The surface covered by this 63-residue minibinder spans strands, loops and helical segments of the YjbR protein from Micrococcales, and mixes charged side chains with aromatic and aliphatic ones.

Target sequence: MATLDDVLDLGSSLERSYTAVVRGRLKFRVKQIVYVAFSLDETEMGFGFPKEEREAMVGARPSAFHLPRESDLRFHWIESDLAALDPTEARELVVDAWRMVVPQKVWRAYDLTHPDGPGPPPVSAG

Starting binder sequence: QYDEDKDFNEFIDKMLKDSPEAVKFMKENGLEDYGDADSLFDILKEKFPKEYEKFLKEFLKKQ

Computed backbone of the complex, before any changes:
């Protein structure tokens, strides 16, 4: 089961990415573009995802994914229940959403140094 | 109680309908479908400040 803490480091470590709180919700951004957003209670993660593929994703895993609310249907966007995701899966979805909003040269540089992807979440060892 | 984001998105959609320059800018820069409503709001604030001020005045009237 994934939580916000499993993906939080990516919001500040991916190139050109930063985190911000916008009207109470934590968001990951590149320039002015939000590519990940969490619900106020931090149980849901919205993220960039192709409009053409999101209904198939929901159909394949309806316990984990759902369409965004009507006002958000105009965007390449999907919503997820974090508790239904594996932590590594959640991290891969964040990186995929980030790839959609940075130039190819940026995400190719990331992939060269991360051949196995973002890996598992960091351990908070205190 | 009230879905603030729904009202906000609907108001932004009306602003974009009334601002062909903003729509053109967003389309030319690939921003029309990427991000979320806060992405659009911040773009309007930076690139179209008079439209933003008009929006803000109308939003505050709902208080």

All structures and binding effects described here were computed, and none was checked by experiment. Each round applied mutations to the template, the best binder so far. Residues belong to the binder unless marked as the target's.

Round 1 made p.Tyr34Trp in a loop. The starting design had no reliable placement on the target, so the tyrosine's contacts were unknown. The variant scored about level with the template and was set aside. The larger ring left the placement just as uncertain.

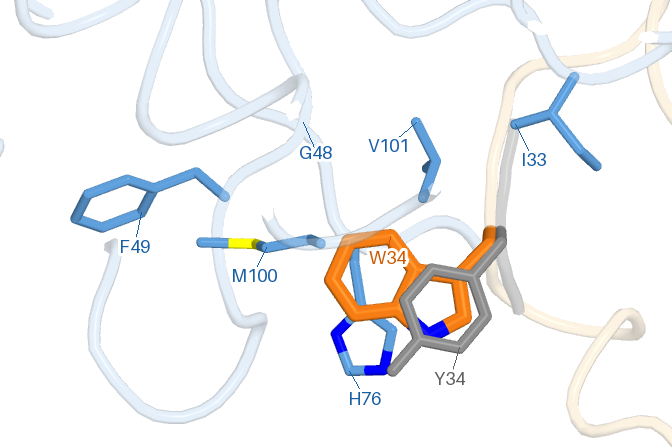
The p.Tyr34Trp site with target Ile33, His76, Met100 and Val101, showing the old side chain in gray, the new one in orange and target residues in blue. Each close-up shows one of several predicted models, with close polar atoms joined by dashes; a bond that most other predictions lack is treated as absent in the text.

Round 2 tried p.Asp38Tyr in helix 3, where the aspartate likewise had no assignable partners. The variant was predicted to bind more weakly. It also lacked a dependable pose, so contacts could not explain the cost of trading an acid for a ring.

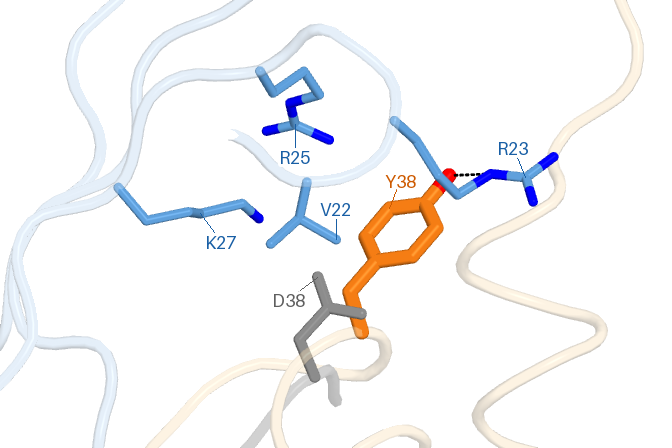
The p.Asp38Tyr site with target Val22, Arg23, Arg25 and Lys27.

Round 3 combined p.Ala37Asp + p.Ser39Tyr + p.Glu46Thr, at three helix 3 positions with undefined contacts. The result was inferior by the score. No trustworthy interface emerged, and no single mutation could be blamed.

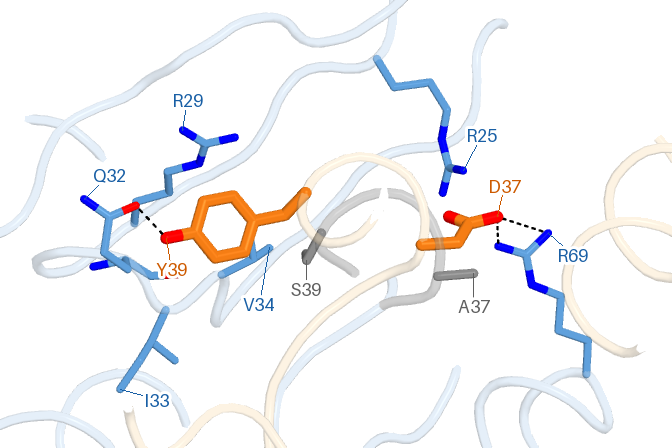
The p.Ala37Asp + p.Ser39Tyr sites with target Arg25, Arg29, Gln32 and Arg69, the old binder overlaid on the new pose.

Round 4 changed that serine alone, its partners still unknown, with p.Ser39Leu. Predicted binding was weaker. Both bulky replacements had now appeared in poorer designs, perhaps reflecting a preference for a small polar residue, although the pose remained too uncertain to tell.

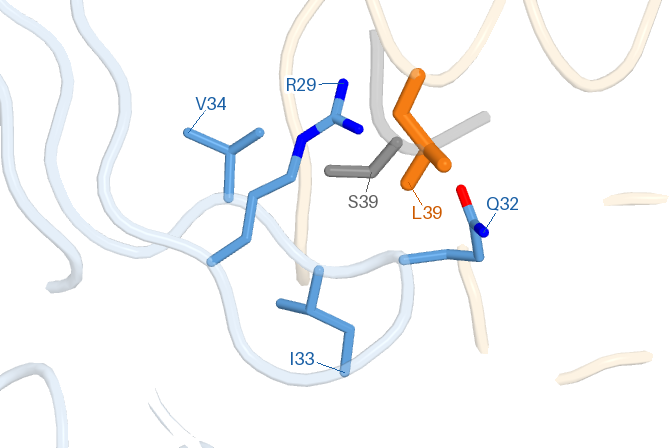
The p.Ser39Leu site with target Arg29, Gln32, Ile33 and Val34.

Round 5 made p.Asp38Glu, adding one methylene to an acid with no established contacts. The variant was predicted to bind far more tightly and became the template. The binder now had a well-defined pose, in which Glu38 formed salt bridges with target Arg23, Arg25 and Lys27 and rested against target Val22 and both arginines. The extra reach probably let one carboxylate engage the whole basic cluster.

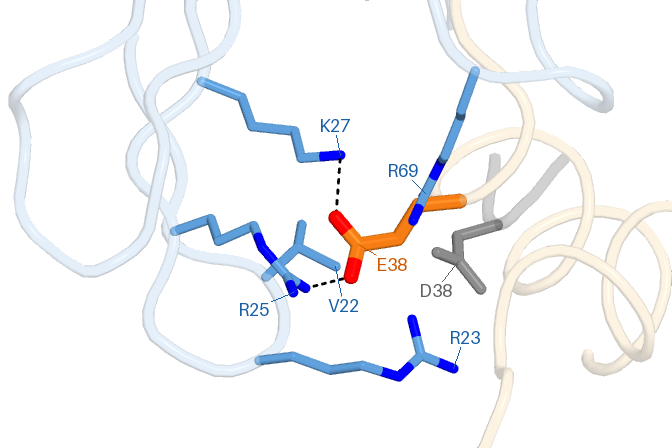
The p.Asp38Glu site with target Val22, Arg23, Arg25 and Lys27, the old binder overlaid on the new pose.

Round 6 applied p.Asp33Glu to a loop residue whose backbone hydrogen-bonded to that of target His76. The score hardly moved, and the template stayed. Glu33 kept the bond, as expected of a main-chain interaction, while Lys45 came near the similarly charged target Arg23.

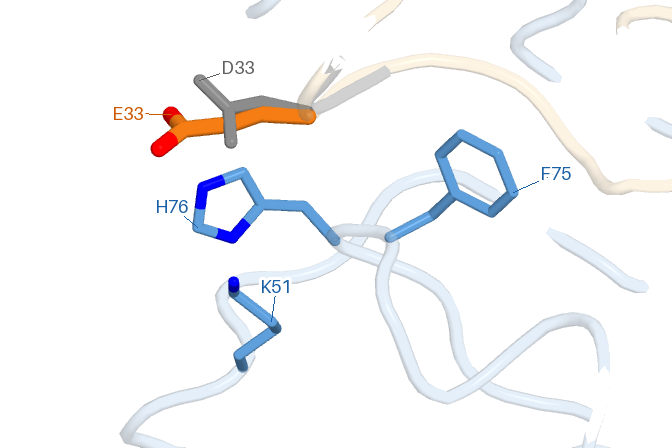
The p.Asp33Glu site with target Lys51, Phe75 and His76.

Round 7 tested p.Asp42Ala in helix 3, where the aspartate formed a salt bridge with target Arg23. The variant was predicted to bind far more weakly. It could no longer be placed reliably, suggesting that this second acid helped hold the helix against the basic cluster.

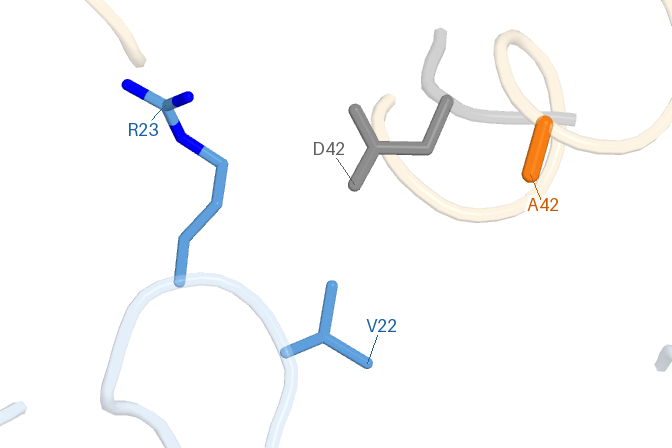
The p.Asp42Ala site with target Val22 and Arg23.

Round 8 introduced p.Asp5Trp + p.Leu31Arg + p.Gly35Leu. In helix 1, Asp5 had paired with target Arg69 and hydrogen-bonded to target Ser71. In the loop, Leu31 had lain against target Gln32 and Ile33, and Gly35 had grazed target Ile33, Val34, Phe75 and Trp77. The combination was far inferior by the score. The defined pose disappeared, possibly through lost polar bonds, a charge at a nonpolar contact or crowding in the loop.

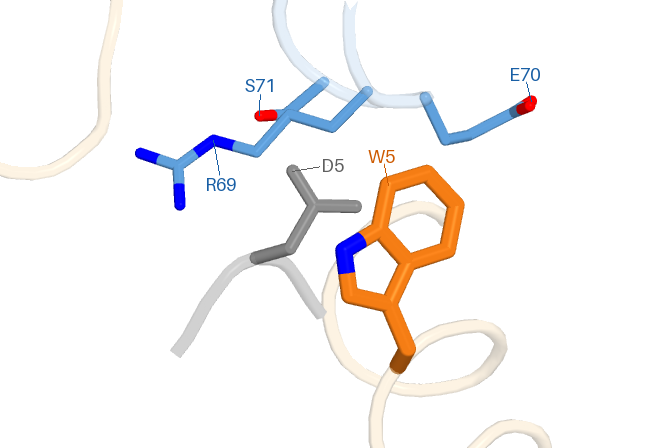
The p.Asp5Trp site with target Arg69, Glu70 and Ser71, the variant overlaid on the template's pose.

Round 9 made p.Asn9Asp + p.Asp33Tyr + p.Glu38Asp. Asn9 had touched target Ser71 and hydrogen-bonded to target Arg74, Asp33 had bonded to the backbone of target His76, and Glu38 had bridged the basic cluster. Predicted binding was much weaker, with no dependable pose. Shortening residue 38 reversed round 5 and was a plausible cause, though the other mutations may have contributed.

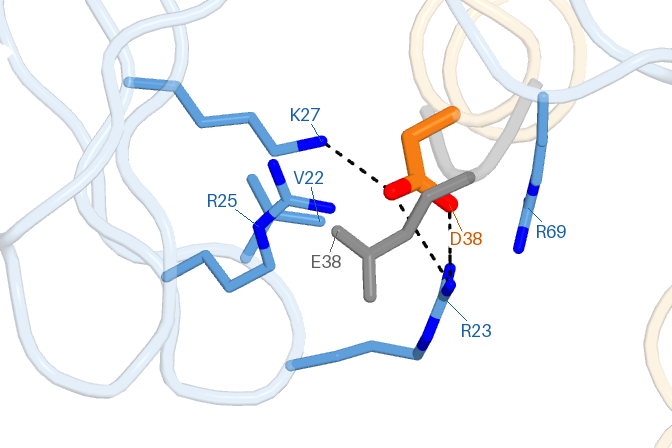
The p.Glu38Asp site with target Val22, Arg23, Arg25 and Lys27.

Round 10 tried p.Leu16Arg in helix 1, where the leucine only brushed target Arg74. The variant was far inferior by the score and lost its clear placement. The new positive charge may have repelled that target arginine or disturbed the binder's own hydrophobic packing.

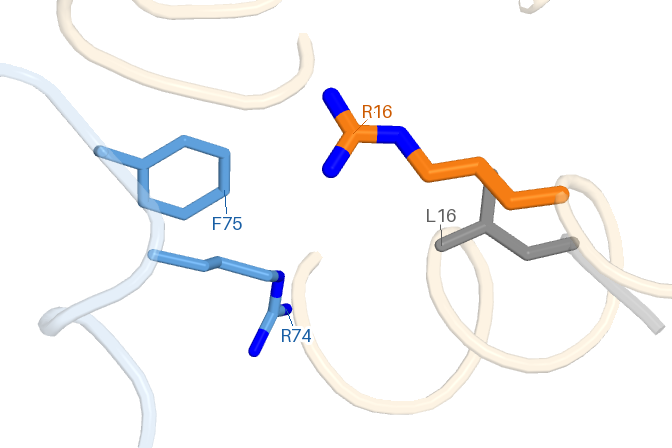
The p.Leu16Arg site with target Arg74 and Phe75.

Round 11 joined p.Asp33Glu + p.Glu38Ala + p.Leu40Arg. The old residues had supplied, respectively, the backbone bond to target His76, the bridges to the basic cluster and packing against target Phe75. The variant was predicted to bind much more weakly. In a shifted pose, Glu33 merely skimmed target Phe75 and His76, Ala38 scarcely reached target Arg23, and Arg40 still lay on target Phe75. The acids of helix 1 also rearranged their salt bridges. Losing the carboxylate at 38 may have let the binder slide, but that mutation was not isolated.

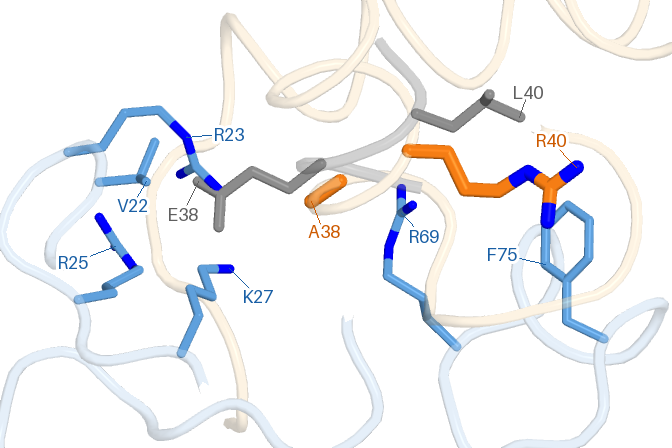
The p.Glu38Ala + p.Leu40Arg sites with target Arg23, Arg25, Lys27 and Phe75.

Round 12 applied p.Asp42Glu to the aspartate paired with target Arg23. The variant was predicted to bind more tightly and became the template. Glu42 retained the salt bridge and added packing against target Val22 and Arg23, while Glu4 gained its own bridge to that arginine. Together with the alanine result, this suggested that the charge mattered here and that a longer side chain improved the fit.

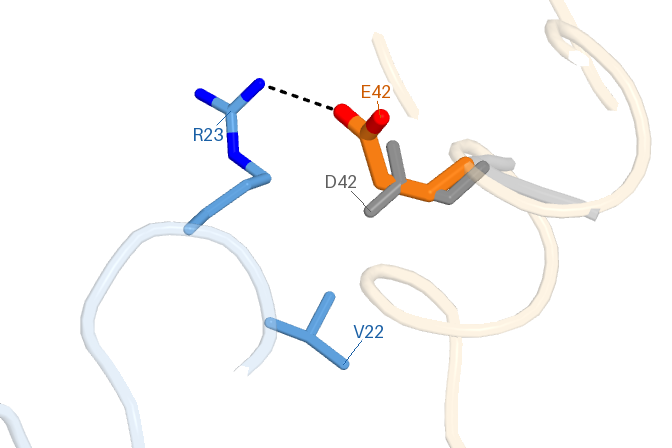
The p.Asp42Glu site with target Val22 and Arg23.

Round 13 combined p.Asp7Leu + p.Leu16Ile + p.Leu40Val. Asp7 had made no persistent target contact, Leu16 had brushed target Arg74, and Leu40 had rested on target Phe75. The result was superior by the score, and all three mutations entered the template. The new residues had essentially the same contacts as the old. Elsewhere, Ala37 settled against target Asp72, Asp36 drew near that same acid, and Asp5 lost its packing against target Ser71. A subtle repacking of the helices was possible, but these contacts did not clearly explain the gain or single out a mutation.

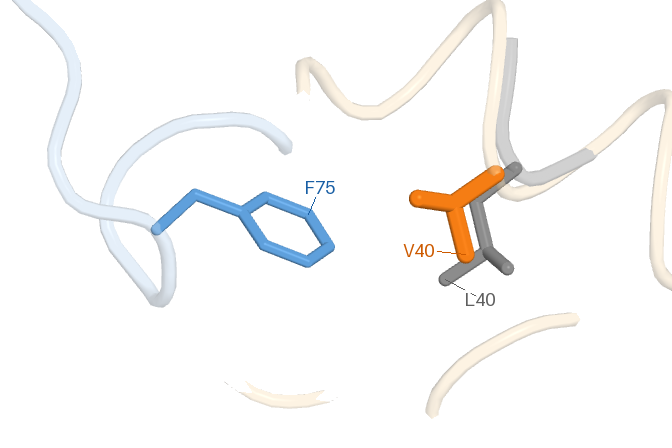
The p.Leu40Val site with target Phe75.

Round 14 made p.Asp33Glu on this template, where Asp33 still shared a backbone hydrogen bond with target His76. Predicted binding was essentially unchanged, and the mutation was not kept. The bond persisted, and the longer acid apparently found nothing more to engage.

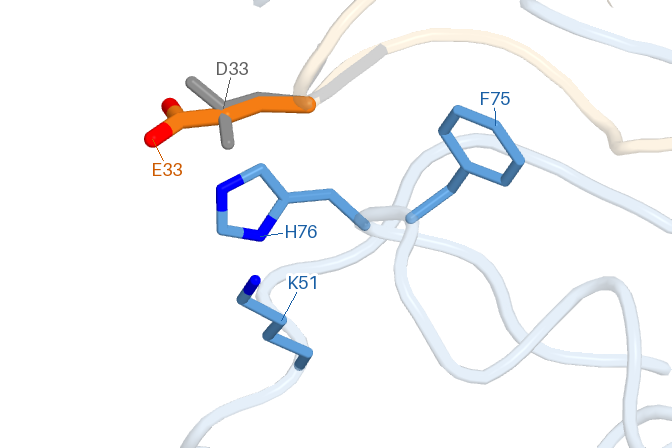
The p.Asp33Glu site with target Lys51, Phe75 and His76.

Round 15 tested p.Glu4Asp + p.Asp33Glu + p.Gly35Ala. Glu4 had bridged target Arg23 and Arg69, Asp33 had held its backbone bond, and Gly35 had lightly touched the target's hydrophobic patch around Phe75. The variant scored on a par with the template, which was retained. Asp4 bridged only target Arg23, Glu33 added packing against target His76, and Ala35 met target Phe75. With further contacts made and broken elsewhere, gains and losses may have cancelled.

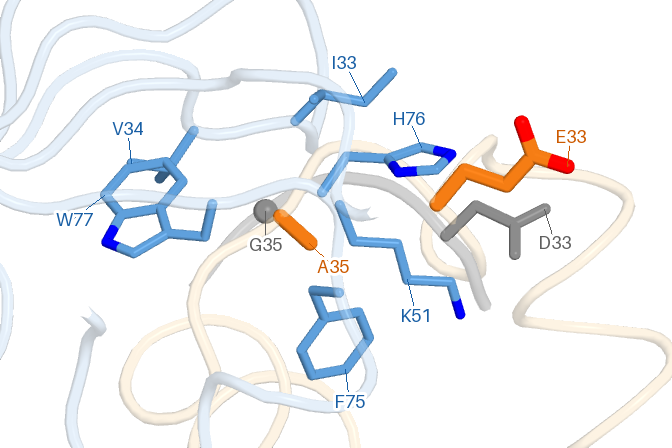
The p.Asp33Glu + p.Gly35Ala sites with target Ile33, Val34, Phe75, His76 and Trp77.

Round 16 introduced p.Asn29Ser in helix 2, where the asparagine grazed target Gln32 and Ile33. Predicted binding was about the same, so the template stood. Ser29 hydrogen-bonded to target Gln32, but such a bond at the rim probably did little more than replace one to water.

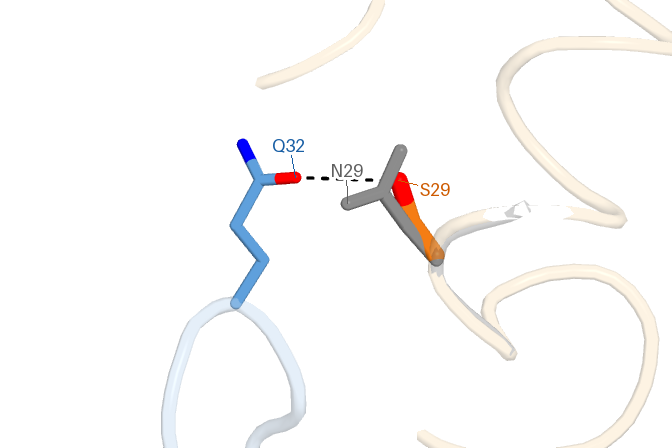
The p.Asn29Ser site with target Gln32.

Round 17 made p.Gly35Met at the loop glycine that skimmed target Ile33, Val34, Phe75 and Trp77. The variant was far inferior by the score. Met35 nevertheless packed against target Ile33, Val34, Trp77, Met100 and Val101, and Ala37 reached target Phe75, while Leu31 lost contact with target Ile33. The added contacts did not account for the drop. Since alanine had been tolerated in one combination and leucine had featured in a much poorer one, a large side chain here may have strained the loop.

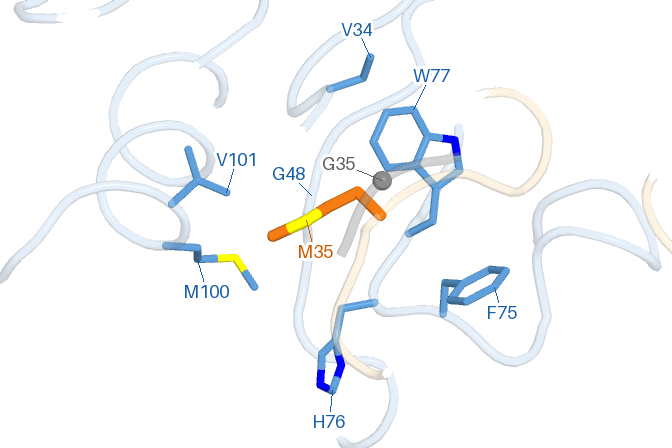
The p.Gly35Met site with target Val34, Phe75, Trp77, Met100 and Val101.

Round 18 tried p.Asp33Tyr alone, at the residue bonded to the backbone of target His76. The score was comparable, and the template was kept. Tyrosine made the same bond as aspartate and glutamate, implying that this position worked mainly through its main chain.

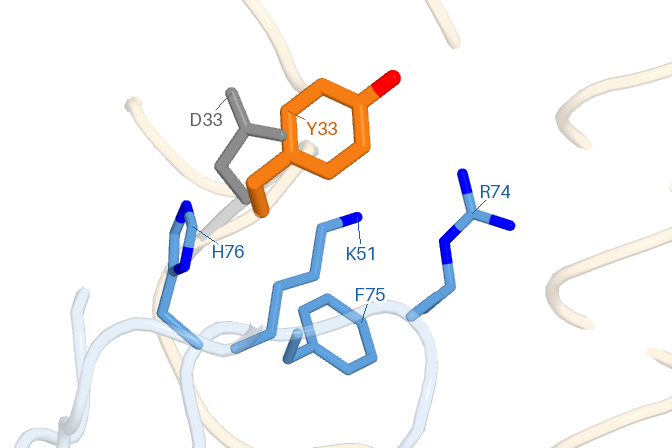
The p.Asp33Tyr site with target Lys51, Arg74, Phe75 and His76.

The best design was the template from round 13, carrying p.Asp7Leu + p.Leu16Ile + p.Asp38Glu + p.Leu40Val + p.Asp42Glu. It had a confidently modelled interface and was predicted to bind far more tightly than the start.

Final binder sequence: QYDEDKLFNEFIDKMIKDSPEAVKFMKENGLEDYGDAESVFEILKEKFPKEYEKFLKEFLKKQ

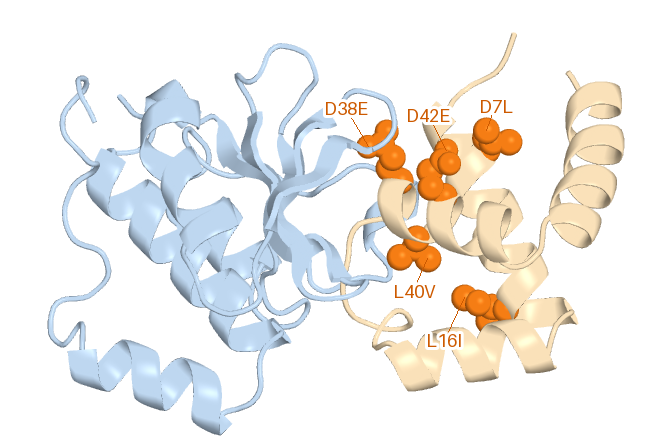
The whole final complex, with the target in pale blue, the binder in pale orange and side chains differing from the start as orange spheres.

Above all, the predictions favored long acidic side chains on helix 3: glutamate at 38 to reach target Arg23, Arg25 and Lys27, and glutamate at 42 beside target Val22 and Arg23. In the final model, helix 1 extended this charge pairing, with Glu4, Asp5 and Asp13 together engaging target Arg23, Arg69 and Arg74, while Asp36 and Ser39 met target Lys27. Nonpolar contacts included Leu31 against target Ile33, Tyr34 against target Ile33, His76, Met100 and Val101, and Val40 against target Phe75.

The predictions also favored an aliphatic residue at 16, glycine or perhaps alanine at 35 and, more tentatively, serine at 39, whereas 29 and 33 tolerated the single substitutions tried. They weighed against shortening or removing the acids at 38 and 42, placing arginine at 16, and adding bulk at 35 or 39, even where a larger side chain touched more of the target.